# Mutating a minibinder against a fungal GIT1 C-terminal domain protein

The target was an ARF GTPase-activating protein GIT1 C-terminal domain-containing protein from Agaricomycetes incertae sedis, possibly just one domain of it. Its site was a helical surface with nonpolar side chains bordered by charged ones.

Target sequence: MTNGSKSDSSATSEGPDEAWAELKAQTEAIVYAIQSVLSGVRSPTPSPTLNENLTQIMTIVSSIVAVCKDNFPPGAQTQGEEILCELGEHANKLSEVQAQTEVSKEARQVIAKSSFAVANAMKGLIKL

Starting 86-residue minibinder: MEEEEEEIDEIEVEIVLIELLIFMLKEALKSGSSKEAKKAKIKMYSKKAKNIIKKLEEKGNNSKAVEKLEKELKKLYKELKKEEKN

Predicted complex (target, then binder):
Amino acid sequence: MTNGSKSDSSATSEGPDEAWAELKAQTEAIVYAIQSVLSGVRSPTPSPTLNENLTQIMTIVSSIVAVCKDNFPPGAQTQGEEILCELGEHANKLSEVQAQTEVSKEARQVIAKSSFAVANAMKGLIKL
Amino acid sequence: MEEEEEEIDEIEVEIVLIELLIFMLKEALKSGSSKEAKKAKIKMYSKKAKNIIKKLEEKGNNSKAVEKLEKELKKLYKELKKEEKN
């Protein structure tokens, strides 16, 4: 049995520590983007800011997926991959709603539900 | 029921956002950043979390989840003040 071969990587590792630092930065960014999106869907007249904030969420999700997918702890790889799939799925739903020229009542519901799912998935990621 | 569902989703998102802000507070307390950078981030995250909690309470949402998060936020803010004075 070979134990302890991985113990030193956390002290000098740039990969997992850099991924963790980026995840923290993206967590801050996505909190603000989600708040802006929710404010935008409460208005009867959607603004250009709504579209920009939806794009921002999708960009942040793409960055998180790229940063995290190869940097999960060994015990968390399966759970982490499931969370990244959830993030991608709900980013796609936001992209589909963004393509609409009018923000319908149904589109507002999708935005709220998918924003929740993205935020909830982020909560799962930071707890790994 | 659908109208209630839409309001519930907004409340649930805001609760998760408070949880993420509390995470950012915890990370800022642990960081090796300068004292001034720590203080600025913690002040910003705390203010934002308090505003969300106040908004939820003004809507009459005083659920156990909101109360738990408010207590956790106050505990972390006390830890910050204790660390600064140390």

All structures and outcomes here were predicted rather than measured, and real binding may differ.

At the start, binder helix 1 laid V13, V16, L17, L20 and F23 across a target surface that included V31, L38, F116, M122 and I126. Binder helix 2 reached target E28, Y32 and Q35. Every mutation below was made in the binder and compared with the working design, the best one up to that point.

## Candidate 1: M24→L + M44→K

M24→L + M44→K came out ahead in the prediction and became the working design. On helix 1, leucine kept methionine's contacts with target K24 and T27 and added E28. On helix 2, M44 had only grazed target E28 and Y32, whereas lysine formed a salt bridge with the glutamate and lay against the tyrosine. Either closer packing or charge pairing could have helped.

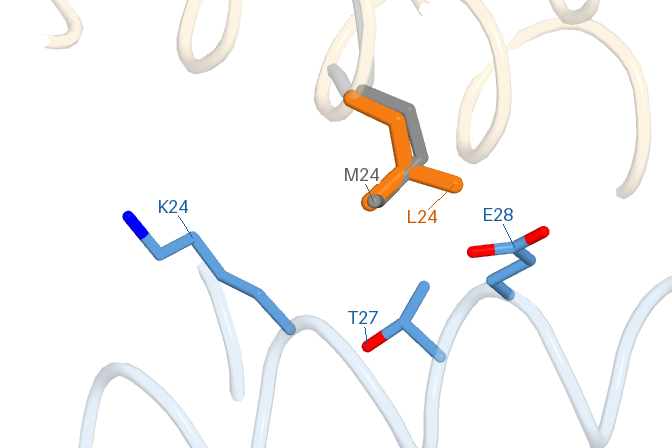
M24→L beside target K24, T27 and E28, with the old side chain gray, the new one orange and target residues blue. Here and below, any dashes link polar atoms that lie close in one sampled model; some don't hold up in repeat predictions, and the text doesn't count them.

## Candidate 2: E14→A + I52→V

Computed binding went down with E14→A + I52→V, and the pair was dropped. Alanine removed a salt bridge from helix 1 to target R42. On helix 2, valine brushed target Q35 just as isoleucine had. The cost may have come from the missing bridge or from poorer packing around the smaller valine.

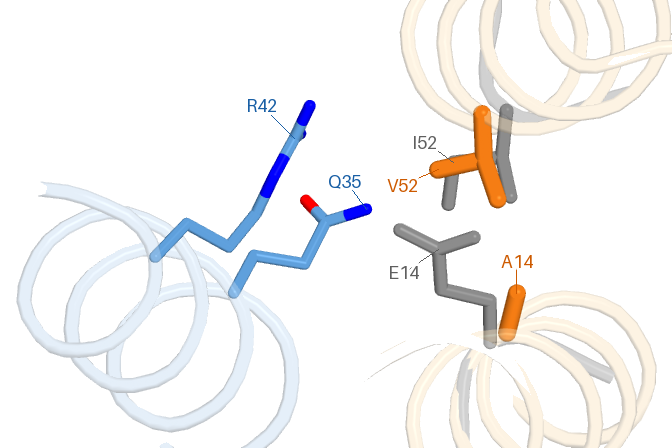
I52→V and E14→A with target Q35 and R42.

## Candidate 3: E12→N + K44→V

E12→N + K44→V left the prediction about level and was not kept. On helix 1, asparagine rested on target F116 like the glutamate before it. Valine gave up lysine's contacts with target E28 and Y32, suggesting that the new salt bridge was dispensable, unless asparagine compensated.

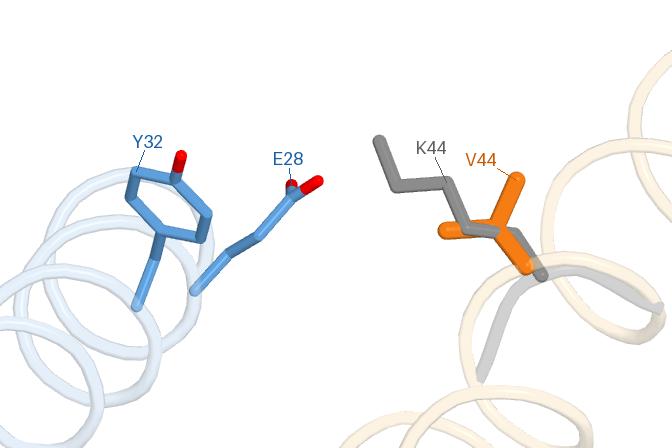
K44→V with target E28 and Y32.

## Candidate 4: E12→Y + L20→Q

The calculation strongly disfavored E12→Y + L20→Q. Tyrosine stayed against target F116. Binder L20, on helix 1, had nestled among target T27, V31, M122 and K123; glutamine lost the latter pair and hydrogen-bonded to the backbone of target A119. A polar amide in this largely nonpolar spot seemed the likelier cause, although it was not tested alone.

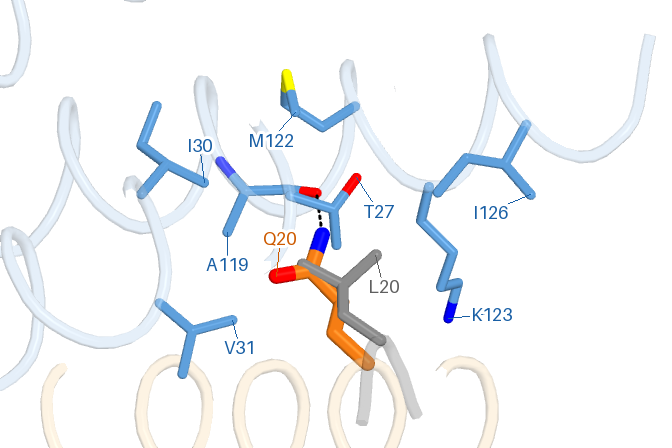
L20→Q among target T27, V31, A119, M122 and K123.

## Candidate 5: E12→W + L24→D

E12→W + L24→D gave a predicted loss and was set aside. Tryptophan, too, stayed on target F116. Aspartate replaced leucine's packing against target K24, T27 and E28 with a negative charge near that glutamate, so repulsion and lost packing were both plausible causes.

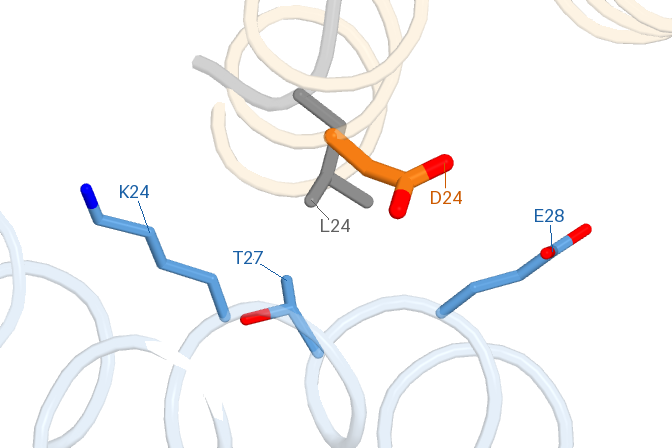
L24→D with target K24, T27 and E28.

## Candidate 6: V13→A + K48→T + K55→I

Computed binding went up with V13→A + K48→T + K55→I, and all three were carried forward. On helix 1, alanine kept target F116 but lost L38. On helix 2, threonine traded packing against target Q35 for a hydrogen bond to Y32. Isoleucine leaned on target R42, replacing a lysine that had only skimmed target Q35.

Binder E6 also gained contact with target R108, and binder D9 with target A112 and K113. Perhaps the smaller alanine let helix 1 settle closer, but the three contributions could not be separated.

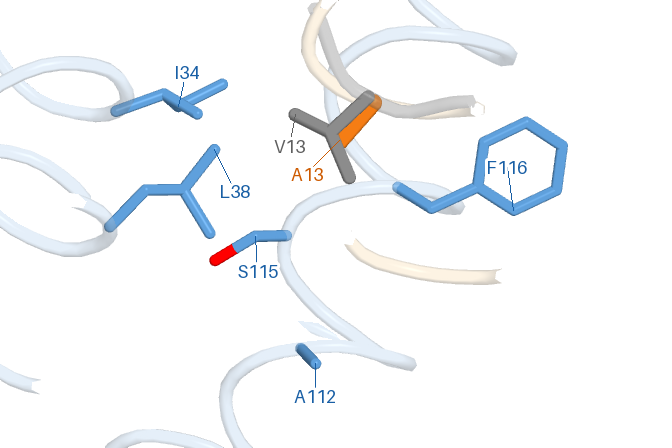
V13→A with target I34, L38, A112, S115 and F116.

## Candidate 7: D9→Y + A13→W + V16→F

D9→Y + A13→W + V16→F came out far behind in the prediction. The original helix 1 residues had covered target A112, K113, F116, A119 and K123. With the aromatic replacements, the binder could not be placed reliably, so there were no new contacts to interpret. Crowding of a close-fitting surface was a reasonable guess.

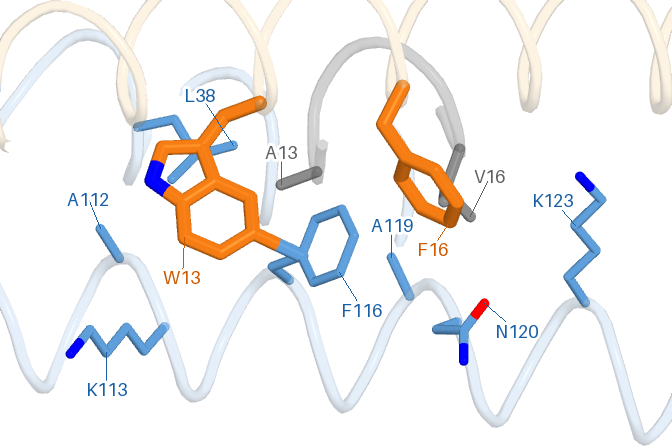
V16→F and A13→W with target L38, A112, F116, A119 and K123.

## Candidate 8: E3→Q + E14→A

Computed binding hardly moved with E3→Q + E14→A, so the working design stood. Glutamine, early in helix 1, made glancing contact with target K105 where glutamate had made no lasting one. Alanine again removed the bridge to target R42. Its tolerance here cast suspicion on I52→V in candidate 2, though the surrounding design had since changed.

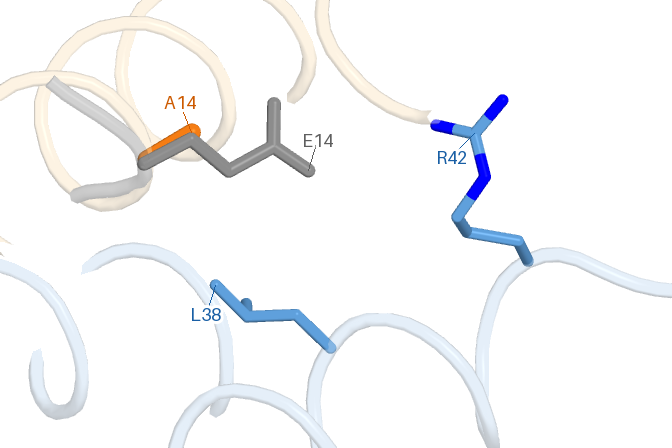
E14→A with target L38 and R42.

## Candidate 9: A13→S + V16→E + E27→D

A large predicted loss followed A13→S + V16→E + E27→D, all on helix 1. Serine touched target L38 as well as F116, and aspartate preserved the salt bridge to target K24. Glutamate lost valine's contact with target A119 but gained a hydrogen bond to N120 and a salt bridge to K123.

These bonds may not have repaid the cost of stripping water from polar groups. Packing was also lost between binder E6 and target R108, and between binder D9 and target A112.

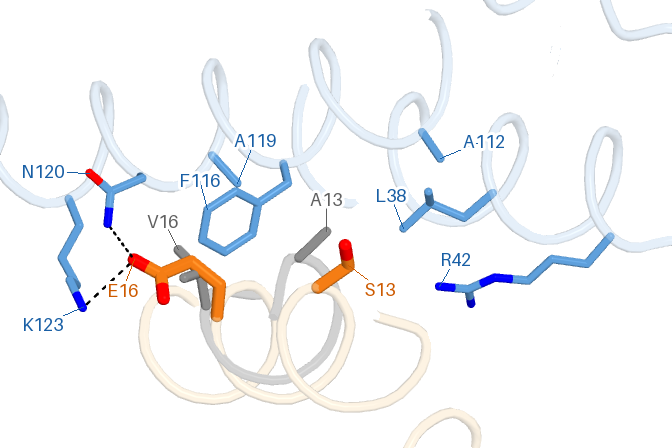
V16→E and A13→S with target L38, F116, A119, N120 and K123.

## Candidate 10: Y45→L + K59→D

Y45→L + K59→D, both on helix 2, roughly tied in the calculation and was not adopted. Leucine still touched target E28 but lacked tyrosine's hydrogen bond, and binder K41 replaced binder K44 as that glutamate's salt-bridge partner. Aspartate removed a positive charge near target R42 without forming a bridge. Small effects may have cancelled.

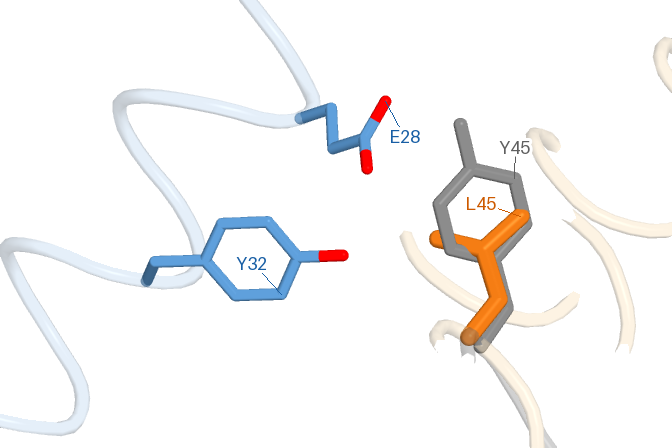
Y45→L with target E28 and Y32.

## Candidate 11: E6→L + E27→T

The prediction was essentially unchanged by E6→L + E27→T, and neither was retained. At opposite ends of helix 1, leucine stayed against target R108 and Q109, and threonine against target K24. The glutamates' salt bridges to target R108 and K24 disappeared, suggesting that these peripheral charge pairs added little.

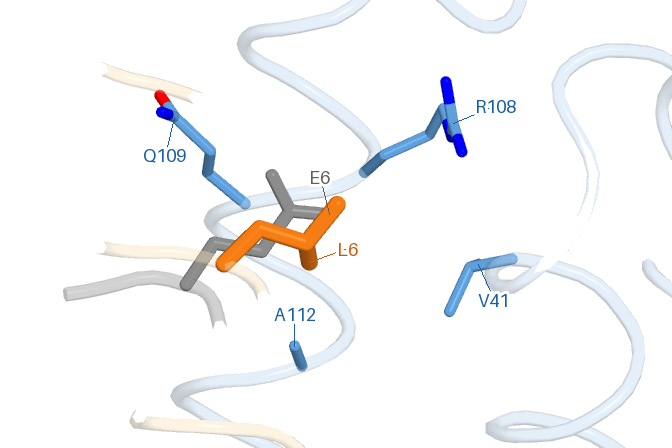
E6→L with target V41, R108, Q109 and A112.

## Candidate 12: E4→R + E10→I

The calculation favored E4→R + E10→I, which became the working design. Both sat on helix 1, where position 4 made no persistent target contact before or after. Isoleucine exchanged a salt bridge to target R42 for packing against L38, V41 and R42, while binder E7 picked up a bridge to that arginine. Covering this nonpolar patch probably helped, though a longer-range charge effect from position 4 remained possible.

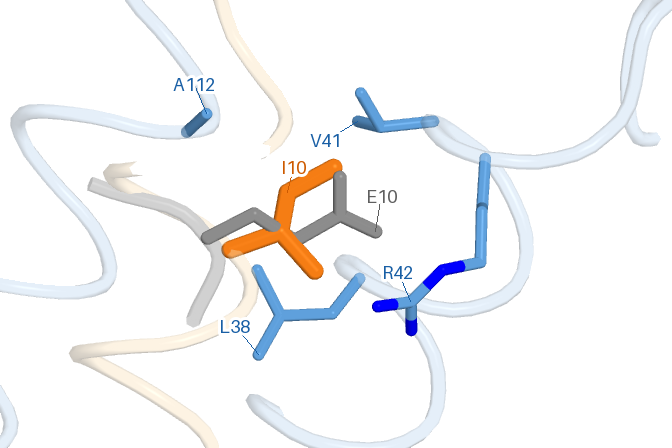
E10→I with target L38, V41, R42 and A112.

## Candidate 13: L24→N + I55→Q

L24→N + I55→Q came out behind in the prediction. Leucine had sat against target T27 and E28, which asparagine scarcely reached. Position 55 was by now only brushing target R42, as did glutamine. Since asparagine is neutral, the result hinted that position 24 needed nonpolar packing, beyond simply avoiding a negative charge.

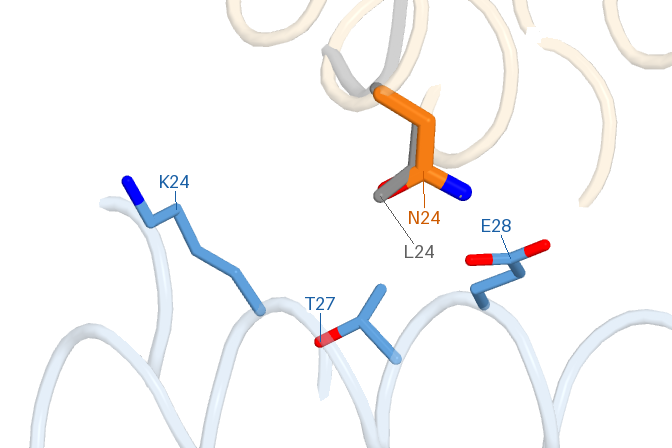
L24→N with target K24, T27 and E28.

## Candidate 14: R4→Y + D9→Y

R4→Y + D9→Y produced no clear predicted change and was left behind. Position 4 remained off the interface. Binder Y9 kept aspartate's contacts with target A112 and K113 and reached F116, while binder V16 lost its own contact with that ring. The tolerated tyrosine pointed to position 13 or 16 as the trouble in candidate 7.

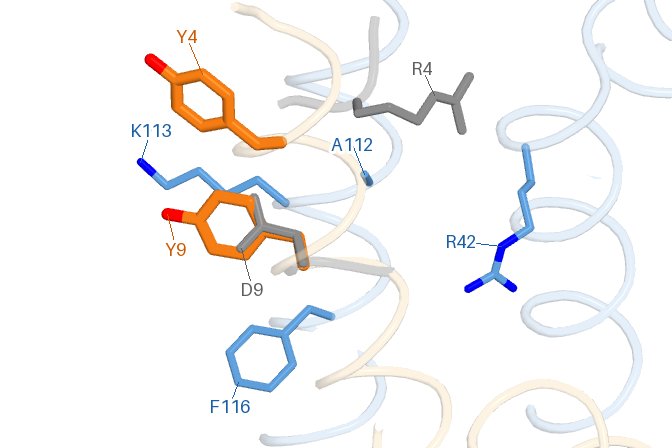
D9→Y and R4→Y with target R42, A112, K113 and F116.

## Candidate 15: L20→E + L24→V

Computed binding went down sharply with L20→E + L24→V. Glutamate lost leucine's contact with target V31 and hydrogen-bonded to the backbone of K123. Valine kept target T27 but touched K24 in place of E28. As in candidate 4, a polar group at binder position 20 was the leading suspect, although valine may have contributed.

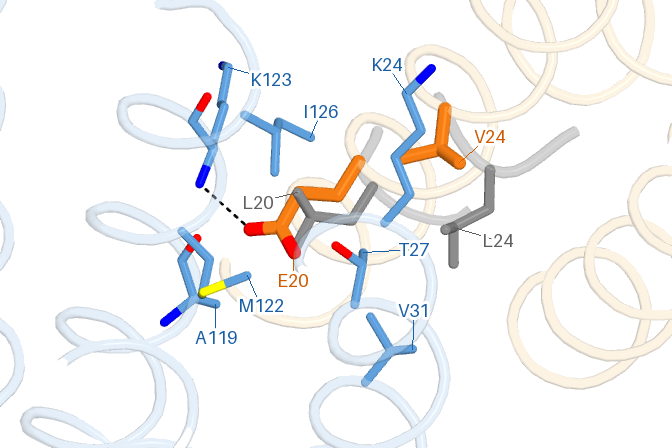
L20→E and L24→V with target K24, T27, V31, M122, K123 and I126.

## Candidate 16: L80→A

L80→A alone brought a predicted gain and was kept. Neither side chain at this helix 3 position made sustained contact with the target, so the contacts did not explain the result.

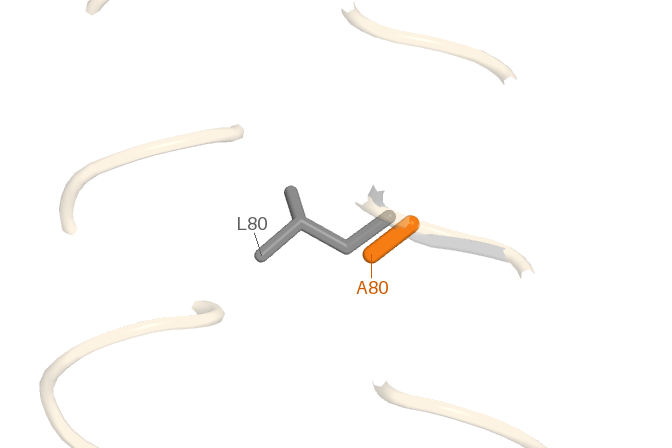
L80→A, with no target residue near enough to be drawn.

## The final design and what the target favors

Candidate 16 was the best overall, far ahead of the start in the prediction and with a confidently modelled interface. It carried E4→R + E10→I + V13→A + M24→L + M44→K + K48→T + K55→I + L80→A.

Final sequence: MEEREEEIDIIEAEIVLIELLIFLLKEALKSGSSKEAKKAKIKKYSKTAKNIIKILEEKGNNSKAVEKLEKELKKLYKEAKKEEKN

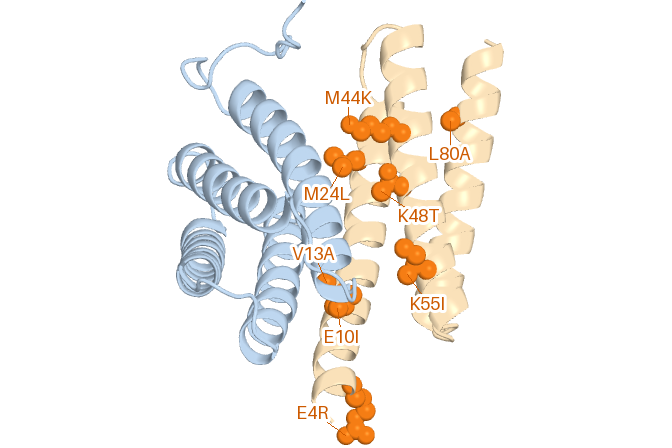
The whole final complex, with the target pale blue, the binder pale orange and side chains changed from the start as orange spheres.

The predictions favored a nonpolar stripe along binder helix 1: isoleucine at 10 against target L38 and V41, compact alanine at 13 and valine at 16 against target F116, leucine at 20 by target V31 and M122, and leucine at 24 by target T27. Binder L17, L21 and F23 completed that face but were never varied. These preferences were inferred from grouped mutations.

On binder helix 2, K44, Y45 and T48 supplied polar partners for target E28 and Y32, although candidates that gave up the bonds at 44 or 45 stayed level. The salt bridges from binder positions 6 and 27 likewise appeared replaceable. The calculation disfavored candidates with polar residues at binder position 20 or 24, or with positions 13 and 16 made jointly bulky or polar, even where new hydrogen bonds formed.